Biochemist: The target is a fluoroacetyl-CoA-specific thioesterase-like domain-containing protein from Bacillota.

Target sequence: MNMMNKYVDLEKVVEESGLASTMKSGSLAVLATPQLAAWMEETACACIGQANDLTVEPEEQEAMTSVGTKLNLDHLKASPLGATIKVRATLTKVDGRKMEFWCEAWQGNDLIGQASHTRVMVDAAKFVNKTYGFKQ

Starting nanobody: QVQLQESGGGLVQPGGSLRLSCAASGDVDSIKRMGWYRQSPGKQRELVATIDNSGEAHHVYSVKGRFTISRENAKNAWYLQMNSLKPEDTGVYYCHATRYLEDTSWGQGTQVTVSS

Backbone model:
Amino acid sequence: MNMMNKYVDLEKVVEESGLASTMKSGSLAVLATPQLAAWMEETACACIGQANDLTVEPEEQEAMTSVGTKLNLDHLKASPLGATIKVRATLTKVDGRKMEFWCEAWQGNDLIGQASHTRVMVDAAKFVNKTYGFKQ
Amino acid sequence: QVQLQESGGGLVQPGGSLRLSCAASGDVDSIKRMGWYRQSPGKQRELVATIDNSGEAHHVYSVKGRFTISRENAKNAWYLQMNSLKPEDTGVYYCHATRYLEDTSWGQGTQVTVSS
């Protein structure tokens, strides 16, 4: 397959805004699960951008975006304020407009999170207009 | 707790095949997902393939068509069939279990060397 090794790594730092206590997703001052989920989605979006540069015409690329439809996250280990987290999204399947990812988060050599994630390519303007009930 | 034991590694020529096995013992009913990871010297462990209890599998693109993860329900064992091996596949292969309501477990690793 021509799609070998399609992945993106992003480096993130746990900031006060991403703590569970701050986001009200828990009472402890550790990396919030929803913040980790957001980083995984961001990294998958970046992975789609890299793949689109290789396979999608520039004109079509401007009109298209992806939306997340499923994220099944295991938050395996807590991370403190200031920790550096490497987030990886690996494209594992493409089925038409549907893309599937395996997401991982690492603190040094510790796997602190993993997820299966599904995104669907959509026309950006059409999707937003439909959501708001606008005629276009 | 769950204990994992890998086997089946070894030295093989390019183009050859190996079948890795991961045997689980202990609280095996708590396992919800198994994965194979590999690590080359000086690099971080990377996903190779993963499979859940429903049999839904994910393989990274670098191994698609060559490697297959599978489960043998009767034996509480998971396998990685590796065909058309390349020097780039050389590394230590680890099985990894994710359990319901508990943290994860790693096996000790088995060496795979693909060399002329």

Structural biologist: Every structure and binding outcome here is computed, not measured.

Biochemist: Numbering each chain sequentially, does Ile31→Val in the binder's CDR1 reduce binding?

Structural biologist: No, predicted binding holds. The starting design has no reliable placement on the target, and Val31, one carbon smaller, finds no lasting contact. The start remains our reference, the best design so far.

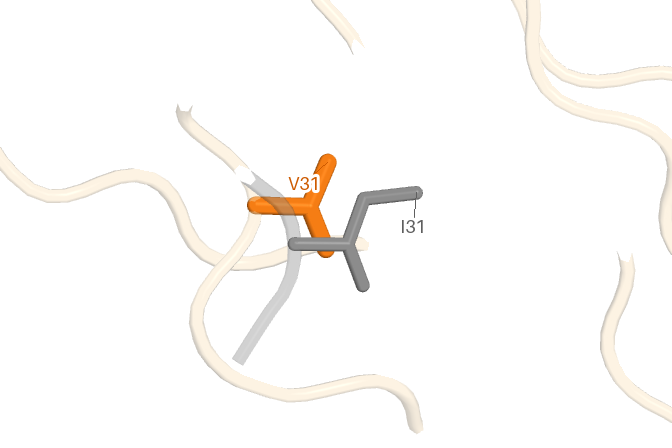
Ile31→Val, with no target residue near enough to draw; close-ups show old side chains in gray, new ones in orange and target residues in blue. Only one of the repeated predictions is pictured each time, with dashes for its possible hydrogen bonds; the discussion ignores those that don't recur across predictions.

Biochemist: Judge Glu56→His/His58→Lys in CDR2, together with Thr98→Lys in CDR3. Does binding drop?

Structural biologist: Yes, it drops in the prediction. The binder becomes more positive, but neither version docks convincingly, so contacts cannot explain why. The reference stays.

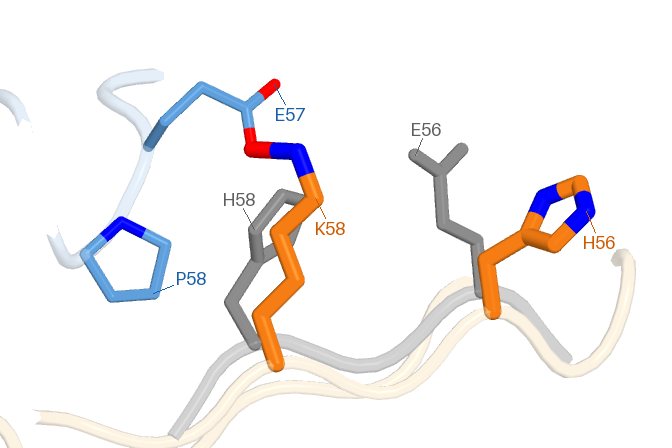
His58→Lys and Glu56→His with target Glu57 and Pro58, the old binder laid onto the new pose.

Biochemist: Is His59→Phe in CDR2 a neutral change?

Structural biologist: No, it's predicted to be beneficial. The binder now settles into a pose, although Phe59 only grazes target Thr92, too little to explain the gain. This becomes the reference.

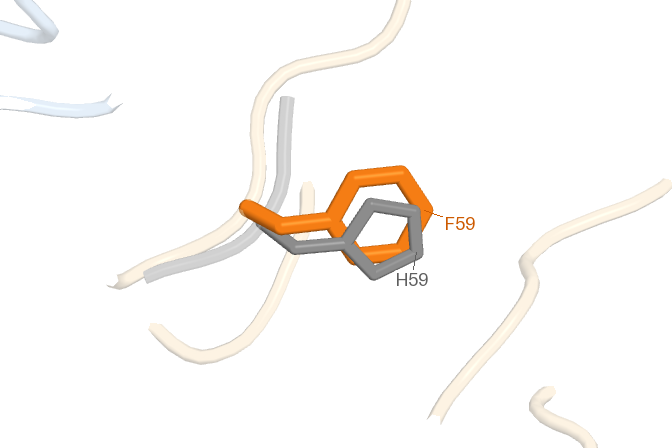
His59→Phe, with no target residue near enough to draw.

Biochemist: Does Lys32→Trp in CDR1 weaken or strengthen the association?

Structural biologist: It weakens the modelled association greatly. Lys32 forms a salt bridge with target Asp74. Tryptophan offers bulk without charge, and the binder loses its defined pose, suggesting that the charge pair helps anchor it.

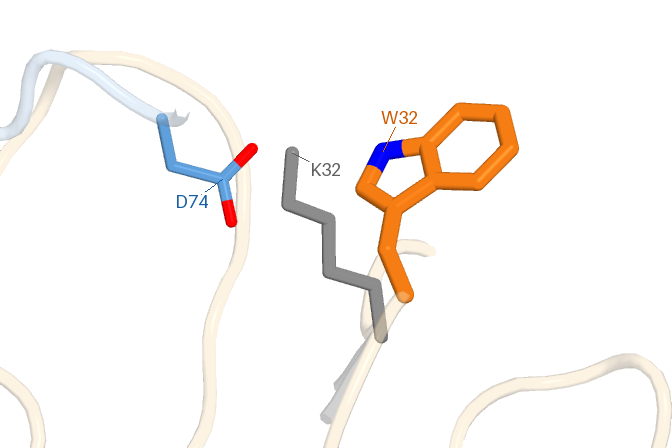
Lys32→Trp beside target Asp74.

Biochemist: Does Lys32→Arg reduce binding?

Structural biologist: No, it increases predicted binding. Arginine keeps the bridge to target Asp74, and its broad guanidinium group may hold the carboxylate better. Elsewhere, the backbone of binder Ser62 gains a hydrogen bond to target Asn5, and binder Leu101 meets target Leu76, while binder Tyr61 leaves target Lys6. Arg32 carries forward.

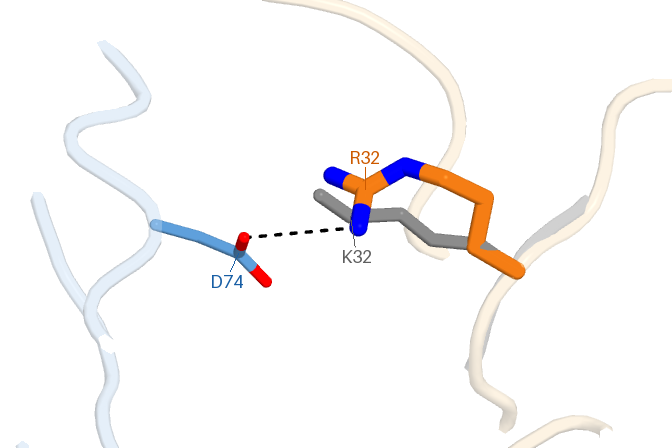
Lys32→Arg beside target Asp74.

Biochemist: Take Glu102→Val in CDR3. Does binding drop?

Structural biologist: Yes, the computed binding drops. Glu102 lies against target Lys77 and makes a backbone-to-backbone hydrogen bond with target Leu76. Valine instead rests against Asp74 and Leu76. Binder Arg45 gains contact with target Trp106, but binder Tyr61 and Ser62 lose their hold on target Lys93, Val94 and Asn5. A shift of the whole binder may be responsible, and we keep Glu102.

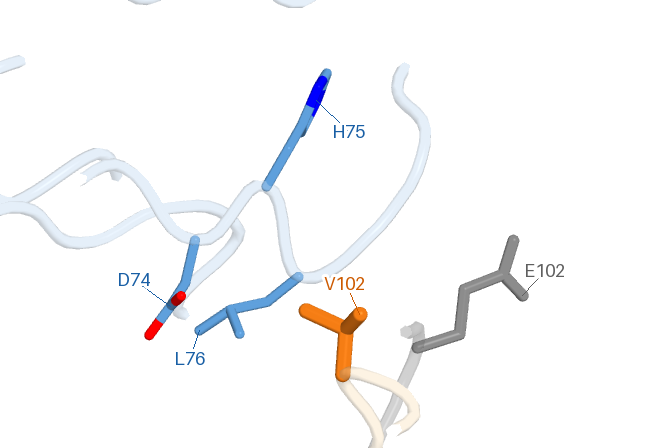
Glu102→Val with target Asp74, His75 and Leu76, the old binder laid onto the new pose.

Biochemist: Is Arg33→Glu in CDR1 neutral?

Structural biologist: No, it's predicted to be highly detrimental. Arg33 lies against target Trp102, and with glutamate no dependable pose remains. A shorter, negative side chain probably suits both that aromatic ring and the nearby target Asp74 poorly.

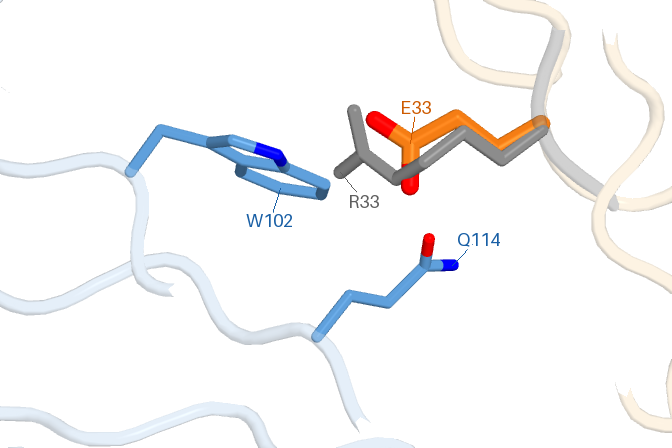
Arg33→Glu with target Trp102 and Gln114, the variant laid onto the earlier design's pose.

Biochemist: Does Arg32→Asn weaken or strengthen the association?

Structural biologist: It weakens it sharply in the model, and the placement becomes uncertain. Asparagine is polar but cannot replace the salt bridge to target Asp74. With lysine and arginine working and tryptophan also failing, I infer that this position favors a long, positive side chain.

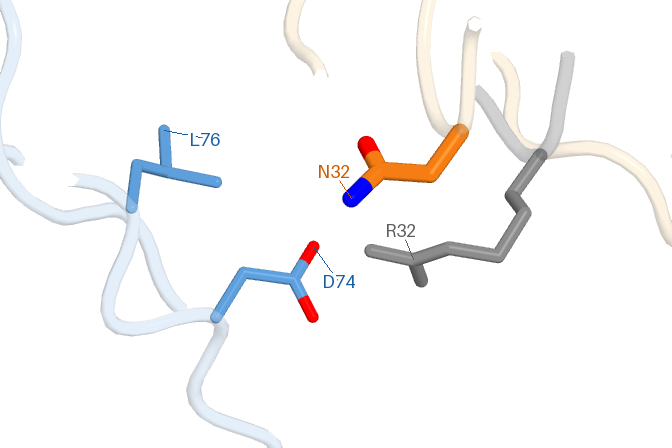
Arg32→Asn with target Asp74 and Leu76.

Biochemist: Does Leu101→Lys/Asp103→Val/Thr104→Leu in CDR3 reduce binding?

Structural biologist: Yes, it greatly reduces predicted binding. In the reference, Leu101 and Thr104 both rest on target Leu76, while Asp103 has no stable partner. The variant has no convincing pose. Disturbed packing around Leu76 is plausible, but no single substitution can be blamed.

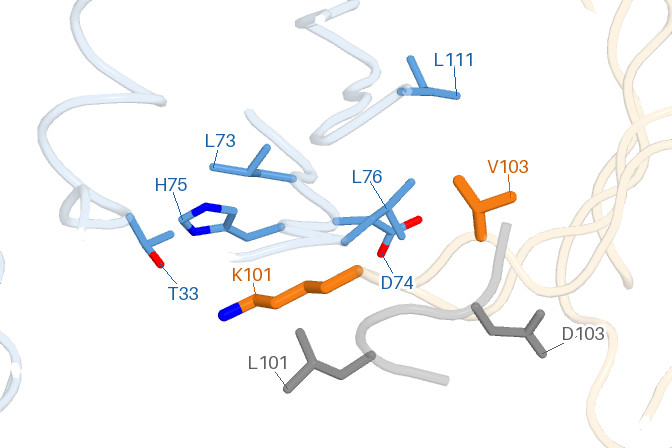
Leu101→Lys and Asp103→Val with target residues including Asp74, His75 and Leu76, the variant laid onto the earlier design's pose.

Biochemist: Judge Thr50→Gly in CDR2. Does binding drop?

Structural biologist: No, it climbs in the prediction. Thr50 sits against target Trp102, which glycine hardly reaches, and binder Tyr61 loses target Lys93. But binder Arg33 gains a salt bridge to target Asp74, a hydrogen bond to the Asn72 backbone and contact with Gln114. Removing the side chain may let Arg33 seat more fully. This is the new reference.

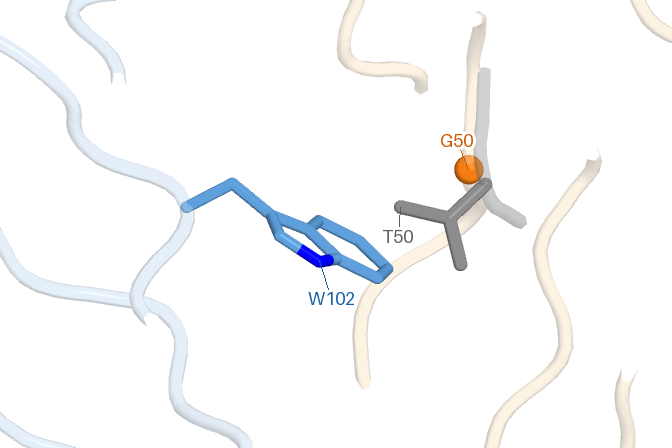
Thr50→Gly beside target Trp102.

Biochemist: Is Ser54→Asn/Tyr100→Arg/Glu102→Ala, spanning CDR2 and CDR3, neutral?

Structural biologist: No, the model finds it beneficial. Asn54 brushes target Lys70, where serine had no steady partner, and position 100 has none before or after. Ala102 rests on target Leu76, giving up glutamate's backbone bond and Lys77 contact, so those are evidently dispensable here.

Binder His96 gains target Leu111, and binder Thr98 moves from target Leu76 to Asp74. Binder Tyr37 leaves target Glu104, and binder Glu56 no longer sits close to target Glu100, possibly easing repulsion. All three substitutions carry forward, sharing the credit.

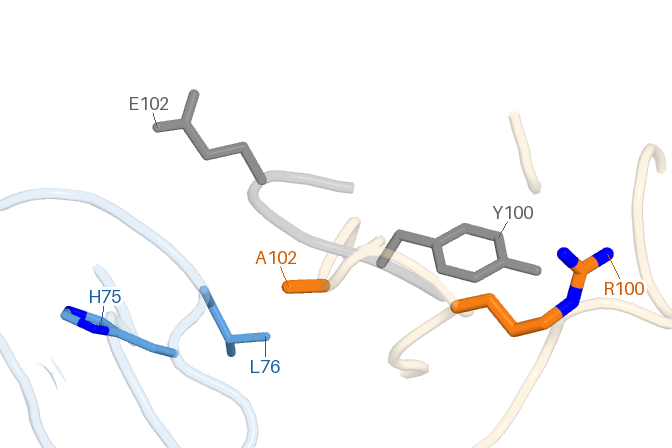
Glu102→Ala and Tyr100→Arg with target His75 and Leu76, the old binder laid onto the new pose.

Biochemist: Does Asn54→Glu/Phe59→Tyr/Ala102→Thr weaken or strengthen the association?

Structural biologist: It's predicted to do neither. Glu54 turns a glancing contact with target Lys70 into a salt bridge, Tyr59 skims target Thr92 as phenylalanine does, and Thr102 adds target His75 to the Leu76 contact. Extra contacts need not bring a net gain, perhaps because charged and polar groups must shed water to make them. The reference stands.

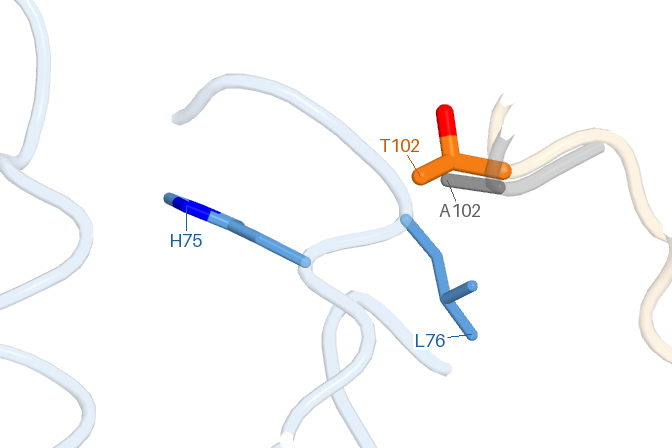
Ala102→Thr with target His75 and Leu76.

Biochemist: Does Arg33→Met/Ile51→Leu/Thr98→Gln, one in each CDR, reduce binding?

Structural biologist: Yes, predicted binding falls steeply. Met33 still lies against target Trp102 and Gln114 but loses arginine's links to Asp74, Asn72 and Ala115. Gln98 keeps target Asp74 and adds Leu76, yet lacks threonine's hydrogen bond to Gln114. Position 51 only grazes target Trp102 either way. Losing arginine's polar bonds is the likeliest cause, though this design doesn't isolate it.

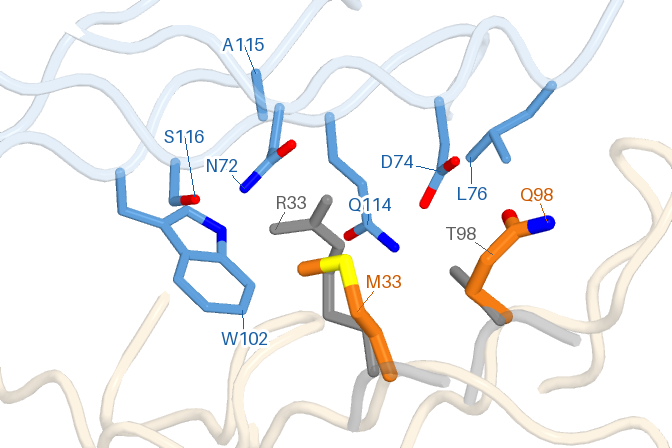
Arg33→Met and Thr98→Gln with target residues including Asn72, Asp74, Trp102 and Gln114.

Biochemist: Consider Leu101→Phe in CDR3. Does binding drop?

Structural biologist: No, it holds steady in the model. Leu101 no longer has a persistent contact in this reference, and phenylalanine finds none. Binder Tyr37 gains a hydrogen bond to target Gln114 while binder Arg32 loses its bridge to target Asp74, changes that may offset each other. We keep leucine.

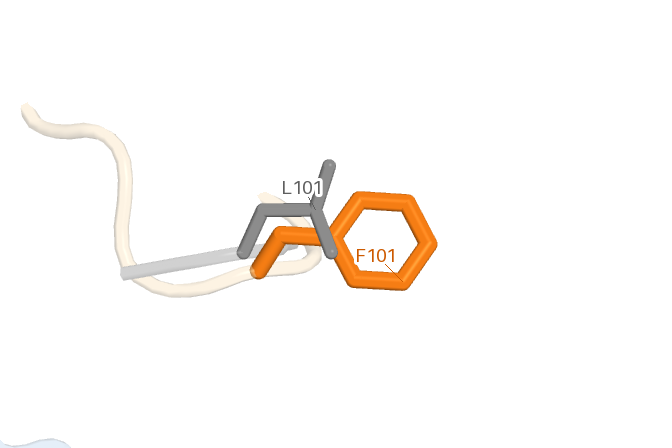
Leu101→Phe, with no target residue near enough to draw.

Biochemist: Is Val28→Ile in CDR1 neutral?

Structural biologist: Yes, it's predicted to be neutral. Neither side chain engages the target consistently, so the extra carbon presumably has nothing to act on. The reference is unchanged.

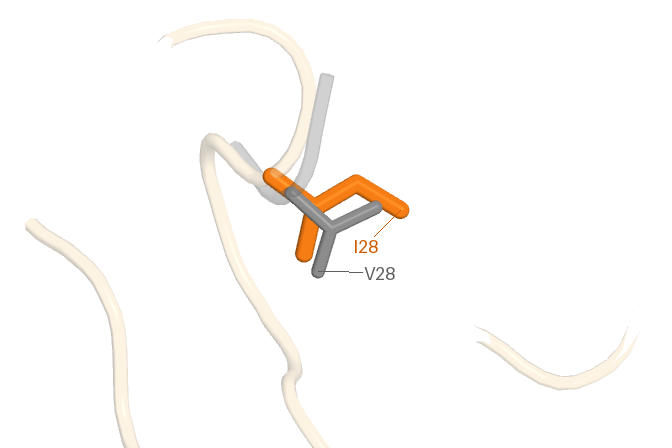
Val28→Ile, with no target residue near enough to draw.

Biochemist: Does Asp29→Ser/Ile31→Val in CDR1, with Ala57→Ile in CDR2, weaken or strengthen the association?

Structural biologist: It strengthens the predicted association and becomes the reference. None of these positions holds a steady target contact before or after, so contacts don't explain it. Loop shape or the lost negative charge might matter. Ile31→Val alone was neutral, but in a different background.

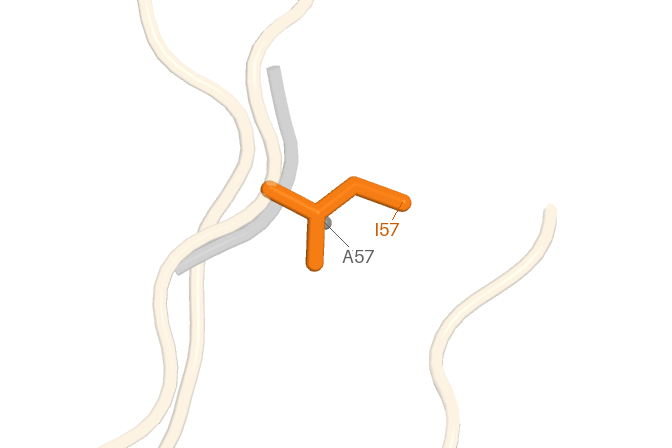
Ala57→Ile, with no target residue near enough to draw.

Biochemist: Which design is best overall?

Structural biologist: That one, which is predicted to bind far better than the start, with a confidently modelled interface. It carries Asp29→Ser/Ile31→Val/Lys32→Arg/Thr50→Gly/Ser54→Asn/Ala57→Ile/His59→Phe/Tyr100→Arg/Glu102→Ala.

Final sequence: QVQLQESGGGLVQPGGSLRLSCAASGDVSSVRRMGWYRQSPGKQRELVAGIDNNGEIHFVYSVKGRFTISRENAKNAWYLQMNSLKPEDTGVYYCHATRRLADTSWGQGTQVTVSS

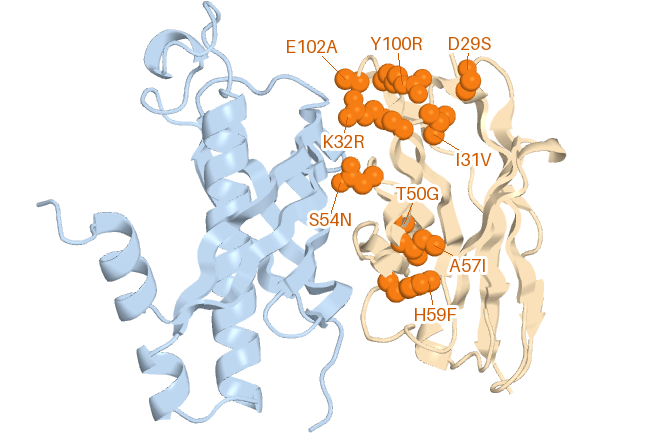
The whole final complex, target in pale blue and binder in pale orange, with side chains that differ from the start as orange spheres.

Biochemist: What does this target want from a binder?

Structural biologist: The predictions favor long, positive side chains facing Asp74 on the target's strands, best supplied by binder Arg32 and Arg33. Arg33 also bonds to the target's Asn72 backbone and lies against its Trp102, Gln114 and Ala115. Glycine is preferred to threonine at binder position 50, apparently to leave room.

Around that center, binder Tyr37, Leu47 and His58 engage target Trp102, and binder Tyr37 and Thr98 hydrogen-bond to target Gln114. Small residues, binder Ala102 and Thr104, cover target Leu76. The framework contributes too, though no design tests it directly: binder Trp106 meets target Trp106 and Leu111, binder Glu46 pairs with target Arg88, and binder Val60, Tyr61, Ser62 and Lys64 span target Asn5, Lys6, Leu91 and Thr92.

The predictions argue against uncharged residues at binder position 32, replacing Arg33, valine at 102, and the Leu101→Lys/Asp103→Val/Thr104→Leu combination. They also caution against counting on an added contact, even a salt bridge to target Lys70, to improve binding.